# Fitting a minibinder to a PIN domain protein

A histidine sits midway along one helix of our target, a PIN domain-containing protein from Streptosporangiaceae, flanked by hydrophobic side chains and a few charged ones.

The target sequence: MAEVVKRRQRVRPRELGALILDNEGLSRAATDRAMYVRLHAAHLDGRRVLTSAAILAEALRGTPRDAGIHRVLGGVVVEPVSKALGERAGKLIGAAGLATDQAVDAMVAATALAQEGPVVIVTSDVPHLTALTAGHERVQTVHVDKIGR

The starting 92-residue minibinder: MKAIIEIRPLPGSFSIFGDKEEEFEEAKVVKIIDENGNIYYLLLGKKGDKYYALAISIDAKTGKATMDFKEVDEKEVKSIEDYMKIVEKIIQ

Backbone model:
């Protein structure tokens, strides 16, 4: 017999935090049904699913292949890159000792740091995003192949 | 058998992760975590005397995730036991 603990709770988005996708996270959701379903689950948990507008330059080419990406973006909040966010991204690169070829990753990291609550960044570039978010314990980086393991 | 069940009401109009926004008289999410760590979501949206159910299942051992739609009569969605029955049908 199942032991049931009924609980009614209004979930505040800030307490559940955010899930942030880089290009590989976004592309994986477009091609991998399990990843796509996990984003639905995150949404049903009350988590915000976000990406940076900078990622669109990496993900979209204006071709029919974009259709899967556009489907995923329908449920994703695309955060603009403001002047302040761009400046923060540059400071993160400097603090991590990285080069300018990390500019997009740094904008993803800055987007993550702008969110309240716990944040998970889903990426294929765990080392760089971990370095860019070093010292910020509420931000976790998870490889796209290991989400849900 | 032990299960943790969480029920959260939703706005009557919402979209599920980029899907078409649907209007319901009421909606709720039932999240179930069984003793093996498997996670199930049951999104229930009411229209008239019918409920539309979206079911998500996440297998704790493999990480495999599935999502299916189901329509049920209101008379079949009256209690927590009914939620468990719907989930059991889906995981079959």
């Amino acid at each position: 017999m199942a032991e049931v603990v009924k609980r009614r709770q209004r979930v505040r988005p800030r307490e559940l935090g955010a899930l942030i996708l880089d290009n590989e996270g976004l592309s994986r959701a477009a091609t991998d049904r399990a990843m796509y379903v996990r984003l639905h689950a995150a949404h049903l948990d009350g988590r915000r699913v976000l990406t940076s507008a900078a990622i669109l330059a990496e993900a979209l080419r204006g071709t029919p292949r974009d259709a899967g990406i556009h489907r995923v973006l329908g449920g994703v909040v695309v955060e603009p890159v403001s002047k302040a966010l761009g400046e923060r991204a540059g400071k993160l690169i400097g603090a991590a000792g990285l080069a300018t070829d990390q500019a997009v990753d740094a904008m993803v990291a800055a987007t993550a740091l702008a969110q309240e609550g716990p944040v998970v960044i889903v990426t294929s570039d765990v080392p760089h995003l971990t370095a860019l978010t070093a010292g910020h314990e509420r931000v976790q980086t998870v490889h796209v192949d290991k989400i849900g393991r | 058998m032990k299960a943790i069940i969480e029920i959260r009401p939703l706005p009557g109009s919402f979209s599920i992760f980029g899907d078409k926004e649907e209007e319901f008289e009421e909606a709720k999410v039932v999240k179930i975590i069984d003793e093996n760590g498997n996670i199930y979501y049951l999104l229930l949206g009411k229209k008239g005397d019918k409920y539309y159910a979206l079911a998500i299942s996440i297998d704790a051992k493999t990480g495999k995730a599935t999502m299916d739609f189901k329509e049920v009569d209101e008379k079949e969605v009256k209690s927590i036991e009914d939620y468990m029955k719907i989930v059991e049908k889906i995981i079959q």

Every structure and outcome here is a computed prediction, and none has been measured.

That histidine is the target's H40. The binder lays its sheet across the helix, reaches alongside it with a loop carrying F17, and pairs its first strand with the target's N-terminal strand. Each variant mutates the running best, and residues belong to the binder unless assigned to the target.

## 1. I56E + I80K

What is the predicted effect of I56E + I80K on binding? Strongly negative. I56 rests against target V37 and H40, and I80 against target V4 and K6, but the variant has no reliable placement. Putting charges at these packed positions is probably costly.

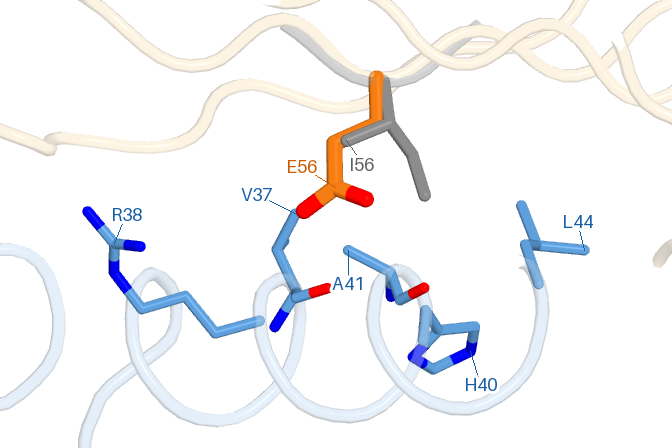
I56E near target V37, H40 and A41, with the old side chain gray, the new one orange and target residues blue. Throughout, dashed lines are the polar contacts of just the one model drawn; the text goes by what most predictions agree on, which may be fewer bonds.

## 2. E6D + I16T

Suppose we introduce E6D + I16T: is binding predicted to drop? Yes, it is. The shorter D6 loses the salt bridge to target R7, while T16 trades packing against target H40 for a backbone hydrogen bond. The binder shifts, and its first residues unpair from the target strand.

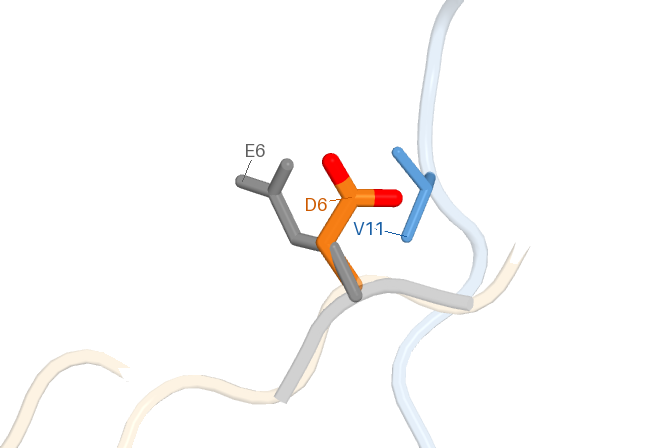
E6D, shown with target V11.

## 3. K31R + I80P

Does K31R + I80P tend to improve or spoil binding? It is predicted to improve it, and becomes the running best. The contacts don't explain why: position 31's salt bridge to target D45 fades, position 80 leaves target V4 and K6, and M1 loses its strand pairing.

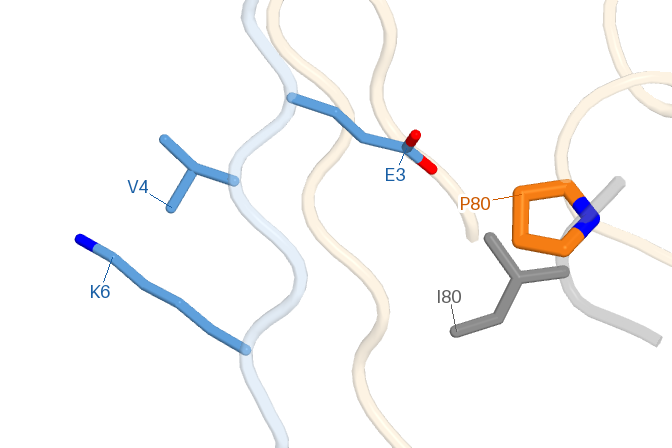
I80P with target E3, V4 and K6.

## 4. F17Y + I56W

Would F17Y + I56W be preferred over the running best? No, its predicted binding is far worse. F17 normally nestles among target Y36, L39, H40, H43, V49, G75 and V76, while I56 lies against the helix. The variant finds no convincing pose, perhaps because the added hydroxyl, the bulky indole or both cannot fit.

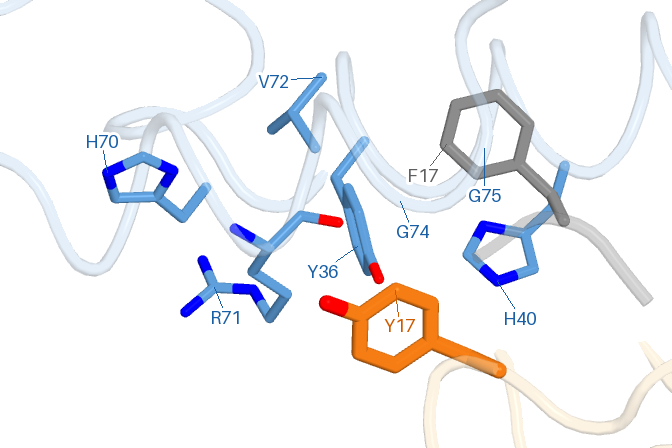
F17Y near target Y36, H40 and G75.

## 5. A3L + I7V + L10I

Does A3L + I7V + L10I damage the interface? No, binding is expected to hold, and the running best stays. L3 gains packing with target A2 and a backbone hydrogen bond to target E3. Position 7 still only grazes the target, and position 10 makes no lasting contact.

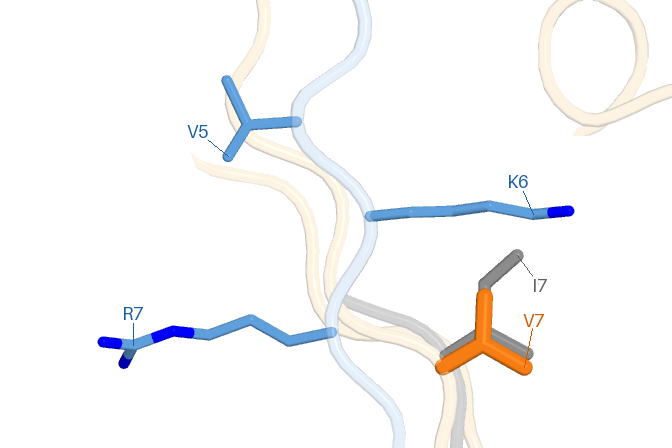
I7V beside target V5, K6 and R7.

## 6. E6W + I16S

How does E6W + I16S affect predicted binding? Very negatively. In the running best, E6 forms a salt bridge with target R8, which W6 exchanges for packing and a hydrogen bond with target Q9. Position 16 keeps only a faint contact. The lost charge pair may matter, as may a change in the loop.

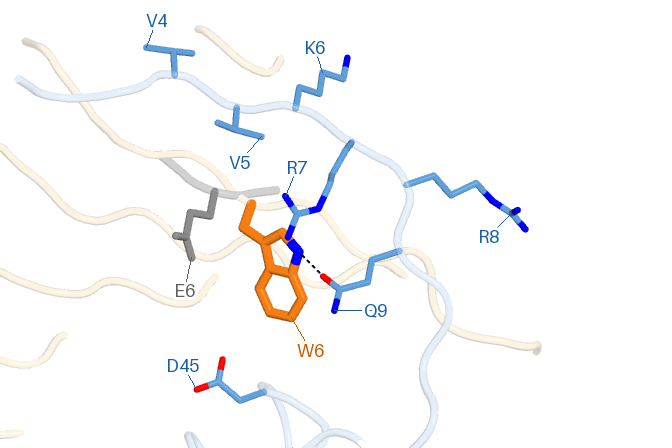
E6W with target R7, R8 and Q9.

## 7. R31L + Y41V

With R31L + Y41V in place, is binding predicted to fall? Yes, steeply, and no dependable pose remains. R31 only brushes target D45, but Y41 covers target A41, L44 and D45 and hydrogen-bonds to that aspartate. Valine lacks both the reach and the hydroxyl, making it the likelier cause.

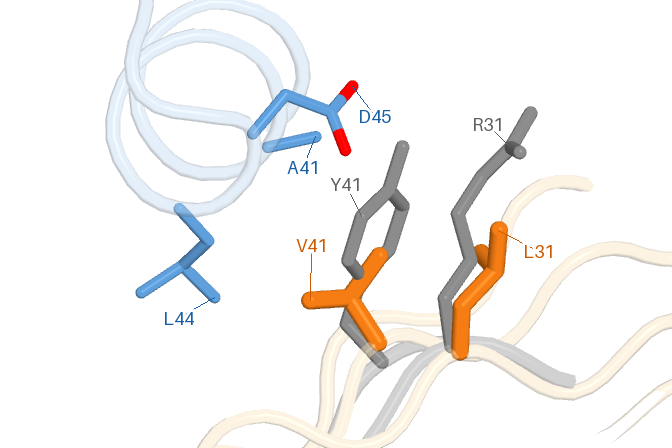
Y41V and R31L near target A41, L44 and D45.

## 8. E6M + I7L

Is E6M + I7L likely to help or hurt? It is predicted to hurt binding badly. M6 gives up the salt bridge to target R8, and L7 loses its light contact with the target strand. The binder moves, and S15 loses its backbone hydrogen bond to target H43.

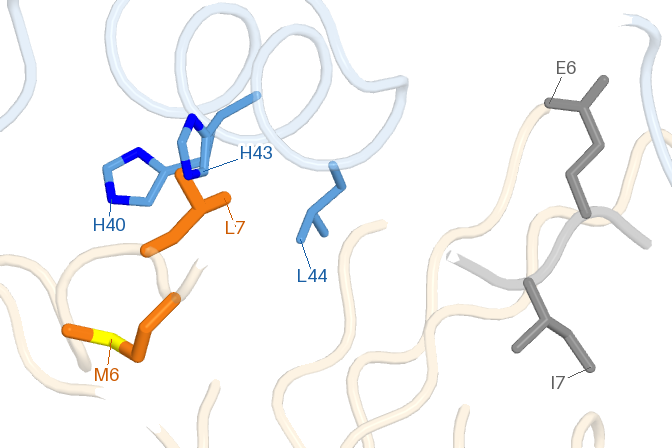
I7L and E6M with target H40, H43 and L44.

## 9. F17R + M67Y

Would F17R + M67Y engage the target better than the running best? No, it is modelled as far weaker, with no trustworthy placement. Arginine probably suits F17's largely hydrophobic pocket poorly, and a rigid tyrosine may crowd target V37 and H40, where the flexible M67 fits.

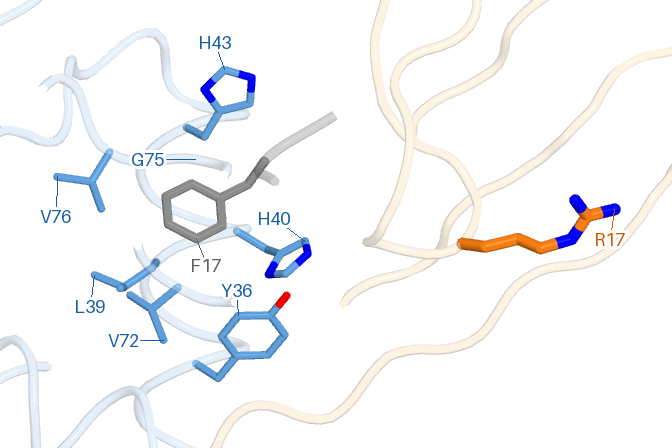
F17R near target Y36, L39, H40 and H43.

## 10. R8V + Y41F + T66S

Does R8V + Y41F + T66S harm the interface? Yes, predicted binding suffers greatly. F41 keeps the ring's packing but cannot hydrogen-bond to target D45, and V8 loses the bond to the backbone of target L44. Position 66 still skims target V37. The pose shifts, suggesting that one or both bonds help align the binder.

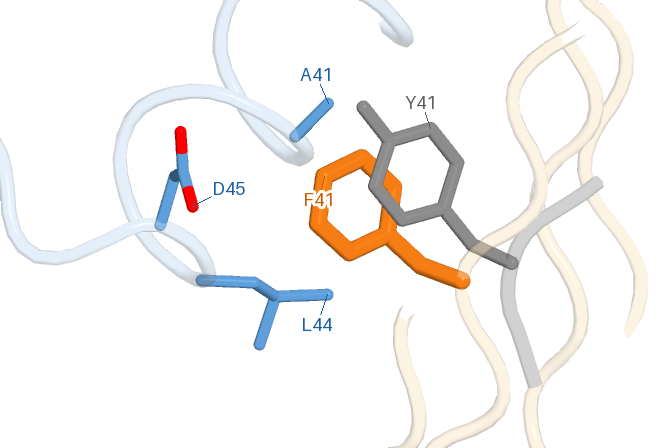
Y41F with target A41, L44 and D45.

## 11. E35D + K78E

What is the predicted effect of E35D + K78E? Neutral. Neither the loop position 35 nor the helix position 78 holds on to the target, before or after, which may explain the tolerance. Neither mutation is kept.

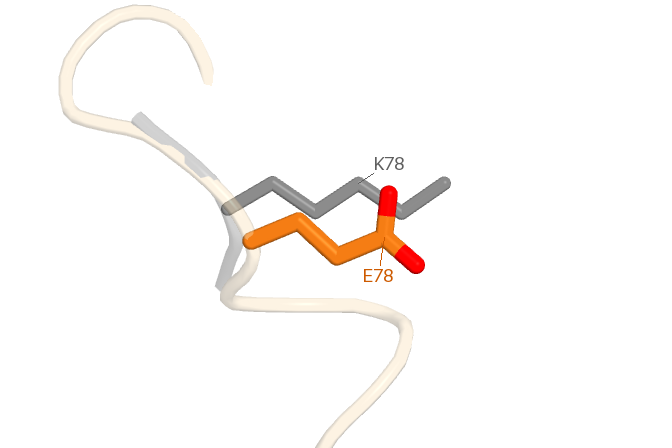
K78E, with no target residue near enough to draw.

## 12. K2W + P80R

If we make K2W + P80R, is binding expected to drop? Yes, by a lot. Position 2 loses a glancing contact with target A2, and position 80 remains unengaged. The binder shifts and L43 comes off target L44, though the contacts at the mutated sites don't reveal why.

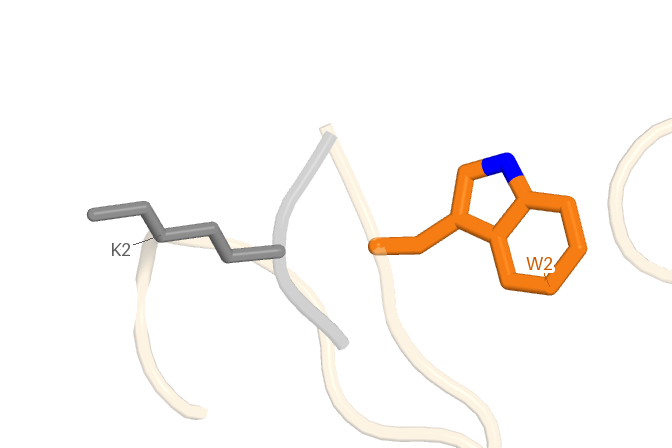
K2W, with no target residue within drawing range.

## 13. A3L + P9K + K47V

Does A3L + P9K + K47V strengthen or weaken binding? It is predicted to strengthen it, and all three mutations carry forward. L3 and M1 form backbone hydrogen bonds with target V5 and E3 respectively, and F14 settles against target H43 and L44. K9 grazes target Q9, while position 47 stays out of contact. Better strand pairing is a plausible reason, but A3L cannot take sole credit, since it also appears in the neutral variant 5.

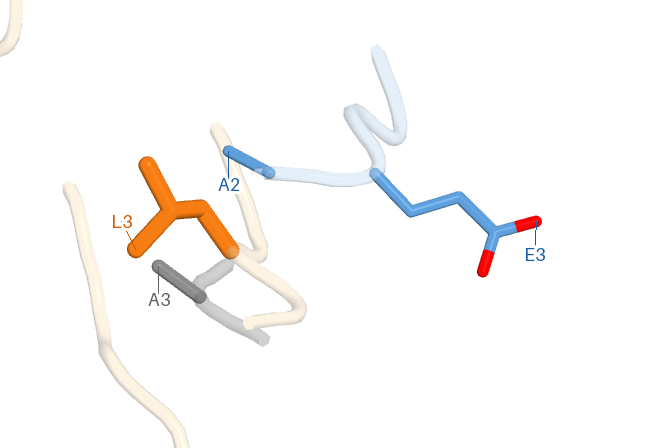
A3L beside target A2 and E3.

## 14. I4V + R8G

Would I4V + R8G be favored over the running best? No, the running best is predicted to bind better. V4 gains packing against target K6, but G8 loses the hydrogen bond to target L44. Although some contacts form elsewhere, S15 and F17 lose theirs with target H43, F17 also leaves target V49, and R31 approaches the like-charged target R10.

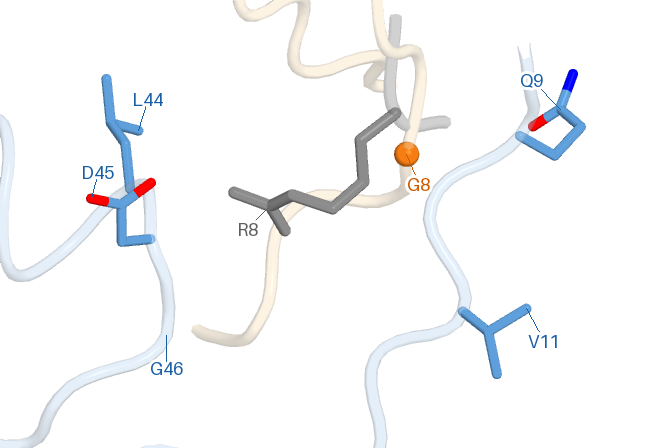
R8G with target Q9, L44 and D45.

## 15. I7V + I33T + D59N

Does I7V + I33T + D59N damage the interface? No, predicted binding stays about level, and the running best is unchanged. V7 replaces light contacts with a backbone hydrogen bond to target R8. Positions 33 and 59 have no steady partner in either design.

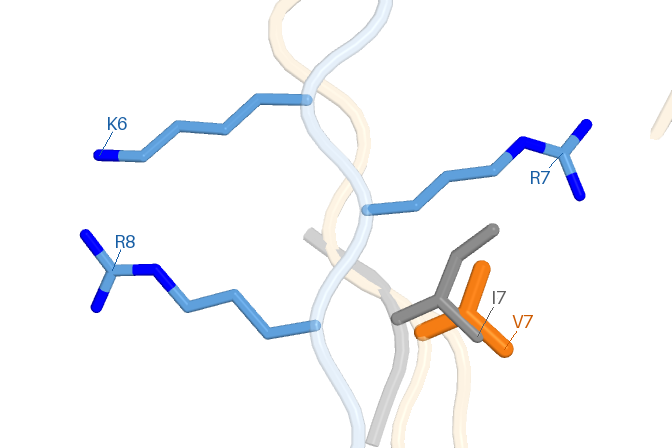
I7V alongside target K6, R7 and R8.

## 16. V29M + Y41M + M67N

What does V29M + Y41M + M67N do to predicted binding? It weakens it severely, leaving the pose uncertain. All three positions meet the target helix: V29 at target L44, Y41 around target D45, and M67 at target V37 and H40. Losing the tyrosine and adding a polar asparagine probably disrupts that surface, though the effects can't be separated.

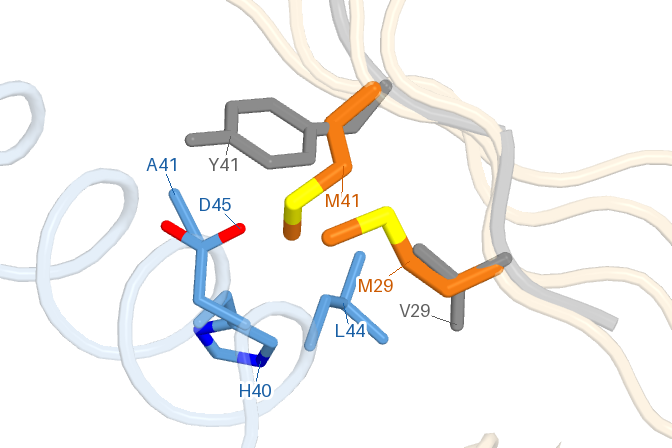
Y41M and V29M near target A41, L44 and D45.

## 17. F17L + V29A + I56L

Given F17L + V29A + I56L, is binding predicted to decline? Yes, sharply. A29 and L56 still meet the helix, but L17 keeps none of the phenylalanine's contacts, and F14 and S15 loosen too. New salt bridges from D19 and R31 to target R71 and D45 don't compensate. The vacated pocket is the likeliest explanation.

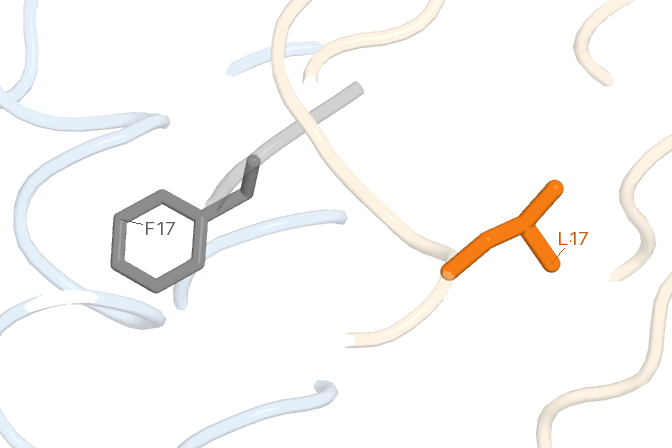
F17L, with no target residue close enough to show.

## What this target wants

The best design overall is variant 13, carrying A3L + P9K + K31R + K47V + I80P. It is predicted to bind far better than the start, with a confidently modelled interface.

Its sequence: MKLIIEIRKLPGSFSIFGDKEEEFEEAKVVRIIDENGNIYYLLLGKVGDKYYALAISIDAKTGKATMDFKEVDEKEVKSPEDYMKIVEKIIQ

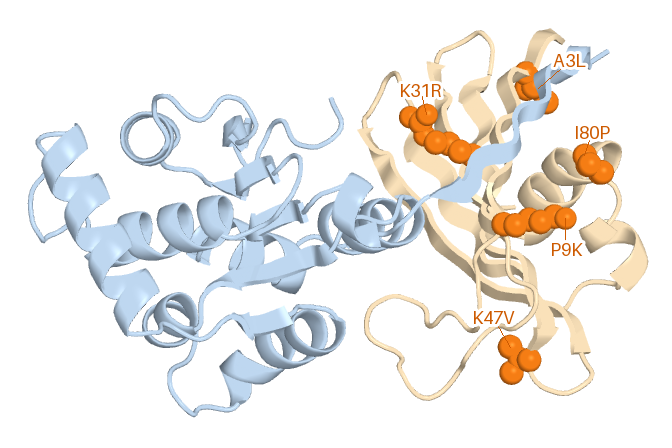
The final complex, with the target pale blue, the binder pale orange and side chains that differ from the start as orange spheres.

The predictions favor phenylalanine at binder position 17, filling the pocket beside target H40, and tyrosine at 41, covering target L44 while hydrogen-bonding to target D45. Every variant that replaces either fares far worse, although each also carries other mutations.

Around these, the models favor modest hydrophobic side chains against the target helix: V29, L43, I56, A65 and M67, joined by the ring of F14. Hydrogen bonds complete the fit. R8 reaches the backbone of target L44, the backbones of S15 and G63 meet target H43 and R38, and M1 and L3 pair with the target strand. Glutamate at 6 also seems worth keeping, since every variant that changes it loses ground.

The changes to avoid, on these predictions, are charge or extra bulk on the helix-facing surface, loss of the hydrogen-bonding groups at 8 and 41, and even conservative-looking replacements for F17.